Antibody design against a Fis family transcriptional regulator

The site on this Fis family transcriptional regulator from Paraburkholderia terrae posed a problem of mixed chemistry. Its helices and adjoining loops placed aromatic and aliphatic side chains among amides and several acidic groups. A binder had to cover the nonpolar surface without burying the polar groups unpaired. The effects described here all come from modelled structures and computed outcomes, and none has been checked by experiment.

Target sequence: MLLPLNAAAARAQSLNYHLAFAVCRSGSGKQDNFNQLTLVMYLTWLLQQRGYGALPVERYQAAEQGIESAFVRANDCGTWELTSEAAVSFEAILALHDSQLSIVPVHLIKSAEQVLMRVVAGEIPPPIPEAS

Starting antibody Fv: VH: QVQLQQSGAEVKKPGSSVKVSCKASGGFFIFIIMSWVRQAPGQGLEWMGGIATYVGKPNYAQKFQGRVTITADESTSTAYMELSSLRSEDTAVYYCAQLFVHIMSLLYWGKGTLVTVSS VL: SYVLTQPPSASGTPGQRVAISCSGSNSNIYVRGFHWYQQLPGAAPKLLIYSNNKRPSGVPDRFSGSNSGTSASLAISRLQSEDEADYYCAAWDGSLPEYVFGGGTKVTVL

Structure prediction before any mutation:
């Protein structure tokens, strides 16, 4: 079994996501902060699909909707906001991601990142199922 | 507010190339394909292709494969579209627009660059 | 000539409802559904409806969208003179993959 990230690397990555969330939650978020939230949302989902976590899909769908709303609003109003509903969902996602960083082998994180890069390129659809 | 600033209008001769730039004033969002959409006078919209700026991977519409090259410079937050072997039918307004991969929509649009190809 | 099929024109009088169809191929996969763009004379296109029926916050509620299978519809209720524009449906065709537009529909307010 390959090793997870060392504790210092895991803490640094966790800190980056939690800082982005805090800035977005406070109403001071900007595009780059929402970039980070989008990354951690999809990474957490992909690692959960590989057996690491059990958040309801509705949490991920609410978070994704919050990201969508923030970008659409920024286009219209010039301001970046994270809804309170999305903030609750991101709290749960970040807590799960912290657990994933402590136990998931690095090669599985890298494999999930490769899938995410294909999503970014438009080669495969975004991985969170659409709400119906 | 994200604004896409495009380079100015160009007049070109048949057989030459044109390179149009598009600067994203707030930087690139990670989950975008910076796209190029053209519109000939009195005609509809055509997606030419785009570049996933985070990974540096272009995707070209089949119609333009071989004539179009799309690149991006992250340090200046600028994307470029170069169209070669120009013909009079390439006279059009060329828009850059950010395709937001999360919803697959062109959310932010530039004002367009008129390229006129005439002898 | 266009991958998505739209009627070339539609018209109505102020206060009426106008609907515009958009037909894709049953064999294609349209990732995240169908989107609609409004293009006012002399302007760049603007996102009007995304993911079949979602409306950006700056778009009036008299614009609505729907879909059924690989077809979509845009409806404009309480038609106003400023709605006179070209309207394009679009989608990410995951089978290609490419972003594809319909041919556009010119809406005239009489």

Heavy-chain residues carry the prefix H:, light-chain residues carry L:, and target residues have no prefix. Numbering is sequential along each chain and follows no antibody scheme.

In the starting model, CDR-H1 lay along the target from Gln31 to Tyr42, and CDR-H2 covered Met117, Val120 and Ala121. CDR-H3 ran beside the helix bearing Glu68, Phe71 and Asn75. The light chain touched that helix and the loop from Gly122 to Glu130. Each design was made from the running best and compared with it, beginning with this Fv.

Design 1. H:H102T, in CDR-H3, had a positive predicted effect. The histidine had rested against Glu68, whereas the smaller threonine packed against Tyr42. Backbone hydrogen bonds to Asp76 appeared from L:Ser57 and L:Gly58, while H:Val101 lost contact with Val119 and L:Tyr50 lost its hydrogen bond to Glu68. A compact side chain may have fitted between the target's helices more easily than a ring, letting the Fv settle differently. The substitution was carried forward in the new running best.

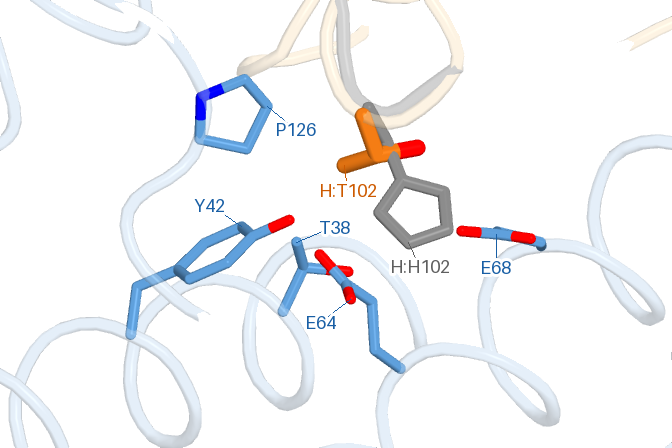
H:H102T is shown with Tyr42, Glu64 and Glu68, with the old side chain in gray, the new one in orange and target residues in blue. Each close-up shows one of several predicted models, with close polar atoms joined by dashes; the text follows the consensus of the predictions, so the two can differ.

Design 2. The predicted effect of L:P97R, in CDR-L3, was neutral. Proline had only grazed Gly122. Arginine reached Glu123, packing against it and hydrogen bonding to its backbone, but also brought a positive charge close to Arg118. Repulsion there plausibly offset the new interactions, and the proline stayed.

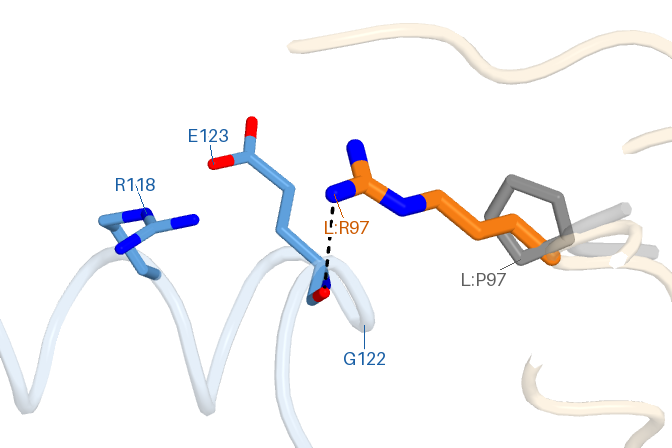
L:P97R is shown beside Arg118, Gly122 and Glu123.

Design 3. H:G27S, in CDR-H1, made no appreciable difference to the prediction. Serine preserved the backbone hydrogen bond that glycine had made to Gln31 and added one from its hydroxyl to Asp32. Such a bond may have been worth little because both groups could equally pair with water. The running best was unchanged.

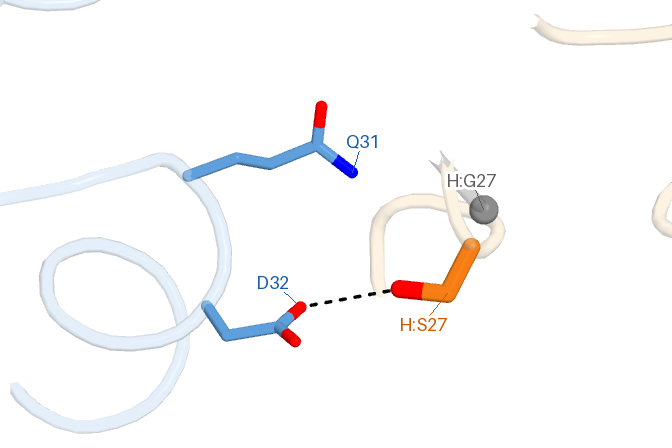
H:G27S is shown next to Gln31 and Asp32.

Design 4. With H:I30N, also in CDR-H1, the predicted effect was negligible. Asparagine, like isoleucine, packed against Asn35 and formed a backbone hydrogen bond to it, although the distant bond from L:Gly58 to Asp76 was lost. A polar side chain served about as well as a nonpolar one, which suggested that the position depended little on hydrophobic burial. Isoleucine was retained.

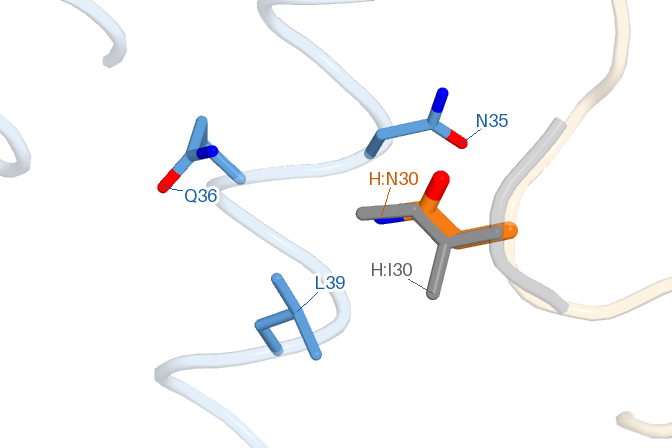
H:I30N is shown with Asn35, Gln36 and Leu39.

Design 5. For H:I33F, further along CDR-H1, the predicted effect was negative. Isoleucine had made only glancing contact with Val120, Ala121 and Gly122. Phenylalanine packed against Ala121, and contacts formed between H:Lys57 and Glu123 and between H:Val101 and Val119. However, H:Ile30 lost both its packing and its hydrogen bond with Asn35, and H:Phe29 came away from Trp80. The larger ring seemed to have gained its contact by disturbing the rest of the loop, and it was not kept.

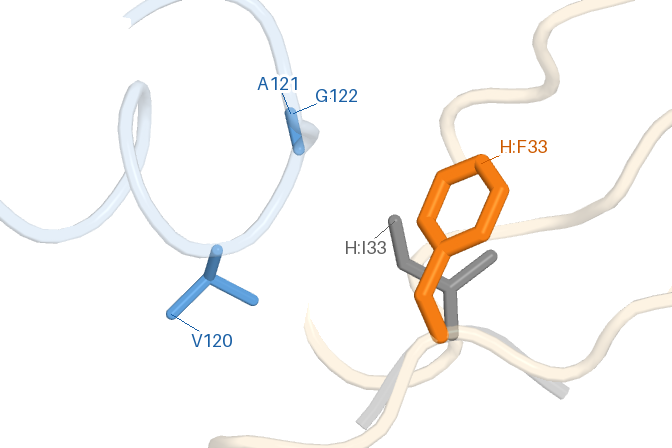
H:I33F is shown beside Val120, Ala121 and Gly122.

Design 6. L:Y50I, in the framework next to CDR-L2, left the prediction essentially level. Tyrosine had packed against Val72, while the shorter isoleucine only brushed Glu68. The backbone hydrogen bonds from L:Ser57 and L:Gly58 to Asp76 also disappeared. These losses carried no clear penalty, so this edge of the interface probably contributed little. The running best kept its tyrosine.

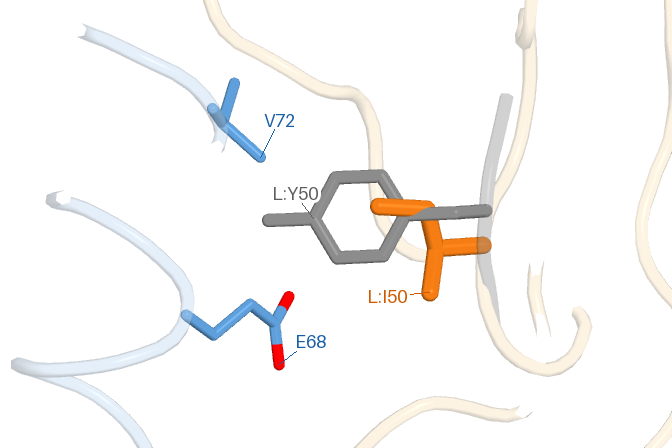
L:Y50I is shown with Glu68 and Val72.

Design 7. The predicted effect was positive for H:Y108W, at the end of CDR-H3. Tyrosine had packed against Asn75 and hydrogen bonded to the backbone of Phe71. Tryptophan gave up that bond but spread across Phe71, Ala74, Asn75 and Trp80, and its own backbone hydrogen bonded to Asn75. The broad indole probably suited this partly aromatic patch better than a phenol did. H:Thr102 also exchanged its packing against Tyr42 for a hydrogen bond and came to rest on Glu64 and Glu68, which may have helped. H:Leu107 lost contact with Val72, and L:Ser57 lost its bond to Asp76. This design, carrying both H:H102T and H:Y108W, became the running best.

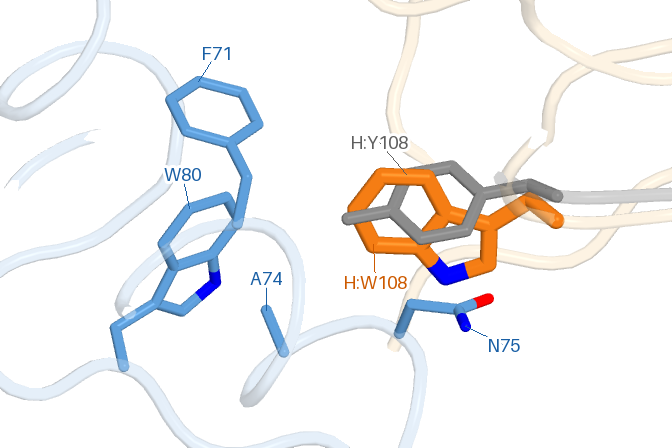
H:Y108W is shown among Phe71, Ala74, Asn75 and Trp80.

Design 8. H:F31I, in CDR-H1, had a negative predicted effect. The phenyl ring had contacted Thr38, Leu39, Tyr42, Leu116 and Val120, bridging two stretches of helix. Isoleucine packed only against Thr38 and Phe71. In addition, H:Ala52 left Val120, and the backbone hydrogen bonds from H:Trp108 to Asn75 and from L:Gly58 to Asp76 were lost. Hydrophobicity alone was apparently not enough, since the shorter, branched side chain lacked the reach to fill this pocket. Phenylalanine remained in place.

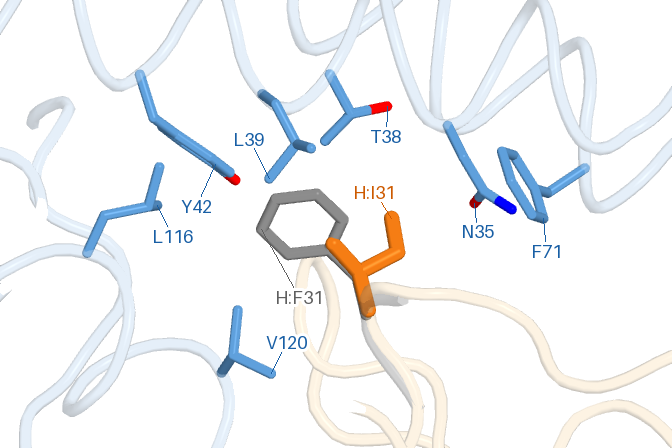
H:F31I is shown with Thr38, Leu39, Tyr42, Phe71, Leu116 and Val120.

Design 9. H:I30M, in CDR-H1, was neutral in its predicted effect. In the running best, isoleucine packed against Asn35. Methionine reached Leu39 instead and made a backbone hydrogen bond to Asn35. Together with the asparagine result, this pointed to a position that accepted quite different side chains without rewarding either replacement. The substitution was not adopted.

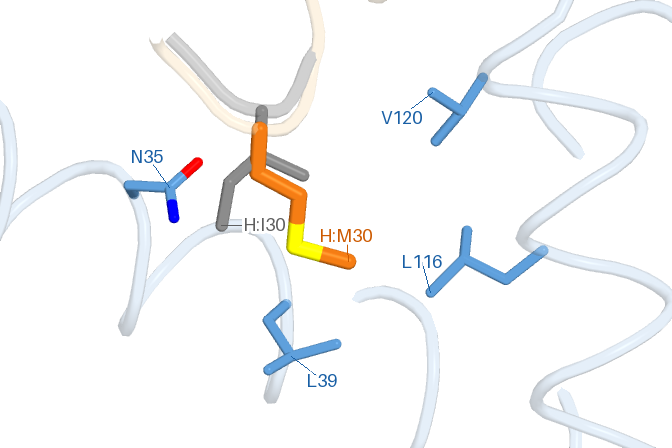
H:I30M is shown near Asn35, Leu39, Leu116 and Val120.

Design 10. Little changed in the prediction with H:G26N, at the start of CDR-H1. Glycine and asparagine made the same backbone hydrogen bond to Gln31, and the added amide found no partner on the target. An interaction made through the main chain would be expected to survive such a change, and the running best stood.

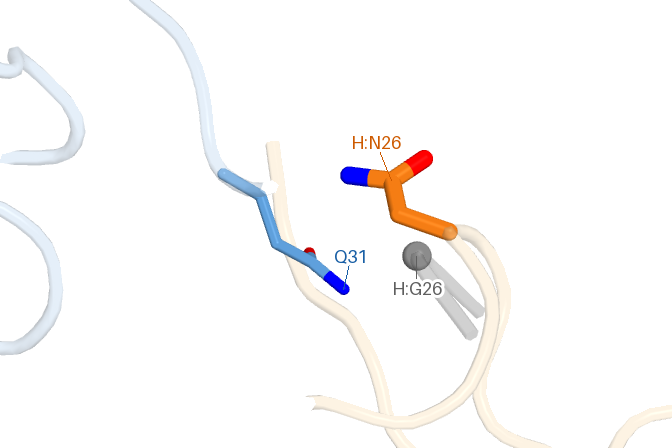
H:G26N is shown next to Gln31.

Design 11. The predicted effect of H:T102Y, in CDR-H3, was strongly negative. Threonine had hydrogen bonded to Tyr42 while packing against Glu64 and Glu68. Tyrosine lost that bond and lay against Ile67, Glu68 and Phe71. H:Trp108 no longer packed against Phe71, and its hydrogen bond to Asn75 switched from backbone to side chain. L:Arg32 lost its bond to the backbone of Ile128, and new packing and hydrogen bonding between L:Tyr50 and Glu68 did not compensate. The ring was probably too large for the space and displaced neighbouring interactions. Threonine was kept.

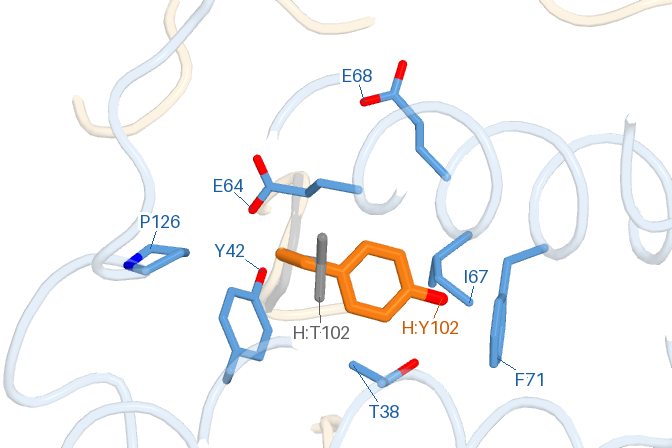
H:T102Y is shown with Tyr42, Glu64, Ile67, Glu68 and Phe71.

Design 12. For L:V31P, in CDR-L1, the predicted effect was close to nil. Proline packed against Pro125 as valine had, so either small nonpolar residue seemed adequate against this loop. Elsewhere, H:Thr102 lost contact with Glu68 and L:Gly58 lost its bond to Asp76, without evident cost. Valine stayed in the running best.

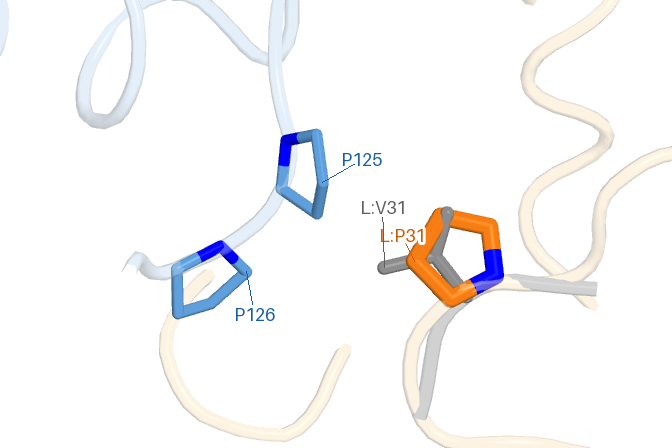
L:V31P is shown beside Pro125 and Pro126.

Design 13. H:T102H, which restored the original CDR-H3 residue with H:Trp108 now present, gave a negative predicted effect. Histidine packed against Thr38, Tyr42 and Ile67, but lacked threonine's hydrogen bond to Tyr42 and its contacts with Glu64 and Glu68. H:Tyr54 gained contact with Val120, while L:Arg32 again lost its bond to Ile128. Threonine had now outperformed histidine in two backgrounds, and the still larger tyrosine had carried a heavier penalty. That order was consistent with a tight space suited to a small polar residue, and the running best was unchanged.

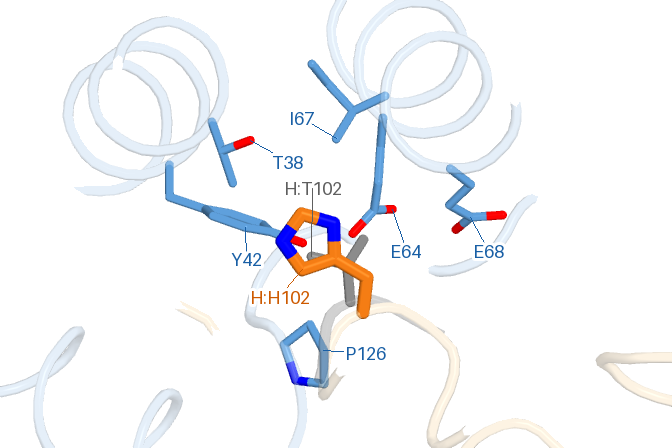
H:T102H is shown with Thr38, Tyr42, Glu64, Ile67 and Glu68.

Design 14. H:G26L, in CDR-H1, had no clear predicted effect. The backbone hydrogen bond to Gln31 persisted, and leucine added no packing against the target. As with asparagine, the side chain appeared to lie outside the interface, where its polarity hardly mattered. Glycine was retained.

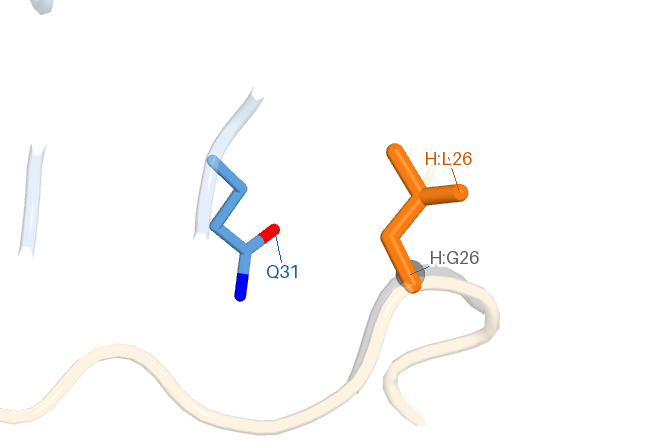
H:G26L is shown next to Gln31.

Design 15. With H:F29Y, in CDR-H1, the prediction held roughly steady. Phenylalanine had packed against Gln31, Phe71 and Trp80. Tyrosine hydrogen bonded to Gln31 and packed against Gln31 and Asn35, leaving the two aromatic partners. The polar contacts gained and the aromatic contacts lost may have been of similar value, and the substitution was not carried forward.

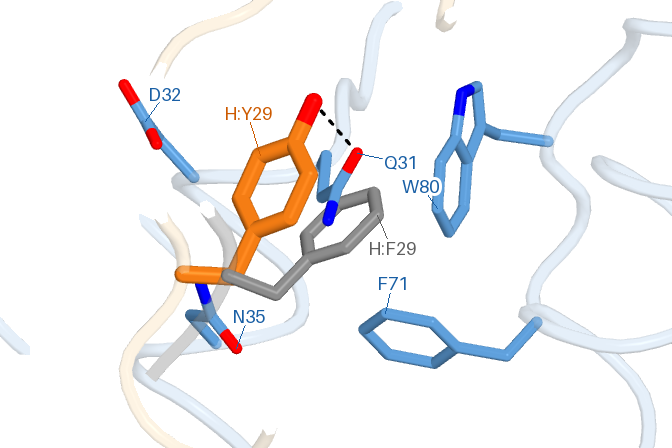
H:F29Y is shown with Gln31, Asn35, Phe71 and Trp80.

Design 16. L:S57E, in CDR-L2, had a neutral predicted effect. Serine had been in marginal contact with Asp76, and glutamate formed a salt bridge with Arg73. At the rim of the interface, screening by water and the nearby negative charge of Asp76 could both have limited the benefit. The running best remained as it was.

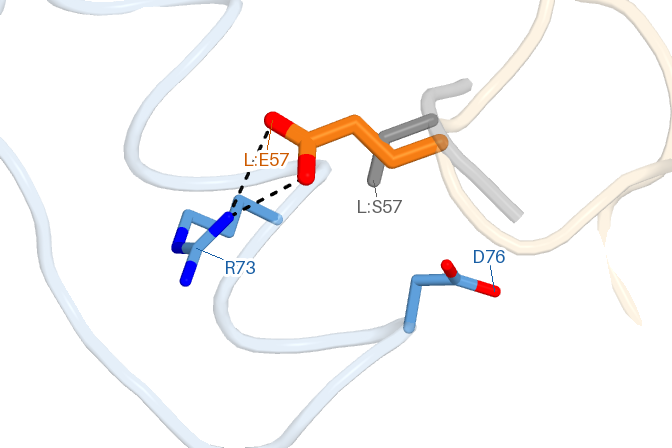
L:S57E is shown beside Arg73 and Asp76.

The best design overall was design 7, which differed from the starting Fv by H:H102T and H:Y108W. Their combined predicted effect was strongly positive, and the interface was modelled with confidence.

Final antibody Fv: VH: QVQLQQSGAEVKKPGSSVKVSCKASGGFFIFIIMSWVRQAPGQGLEWMGGIATYVGKPNYAQKFQGRVTITADESTSTAYMELSSLRSEDTAVYYCAQLFVTIMSLLWWGKGTLVTVSS VL: SYVLTQPPSASGTPGQRVAISCSGSNSNIYVRGFHWYQQLPGAAPKLLIYSNNKRPSGVPDRFSGSNSGTSASLAISRLQSEDEADYYCAAWDGSLPEYVFGGGTKVTVL

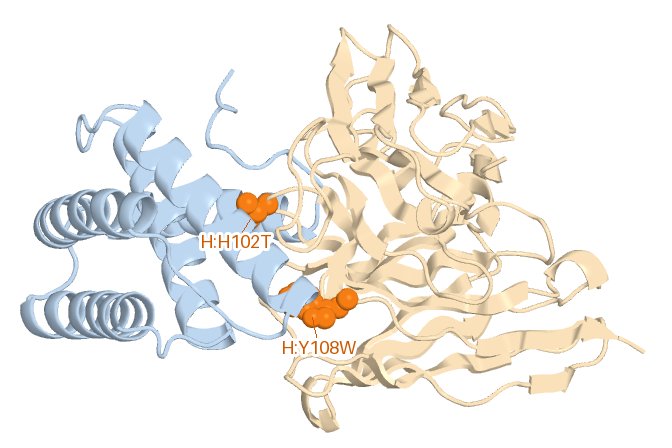
The whole final complex is shown with the target in pale blue, the binder in pale orange and the side chains that differ from the start as orange spheres.

For this target, the predictions favored a heavy-chain core with side chains matched in size to three spots. H:31 was best served by phenylalanine, reaching across Thr38, Leu39, Tyr42, Leu116 and Val120. H:102 called for a small polar residue, with threonine fitting beside Glu64 and Glu68 and hydrogen bonding to Tyr42. H:108 benefited from the broad ring of tryptophan over Phe71, Ala74, Asn75 and Trp80.

Around that core, the final model had H:Phe100 and H:Leu107 against Phe71, and salt bridges from H:Lys57 to Glu123, from L:Lys54 to Glu68, and from L:Arg32 to Glu64 and Glu130. These positive charges complemented the acidic surface, although none of these residues was varied. H:26, H:27, H:29, H:30, L:31, L:50, L:57 and L:97 tolerated the substitutions tried, but extra hydrogen bonds or a salt bridge at such positions brought no predicted gain. The predictions argued against aromatic bulk at H:33 or H:102, and against replacing the ring at H:31 with a shorter, branched side chain.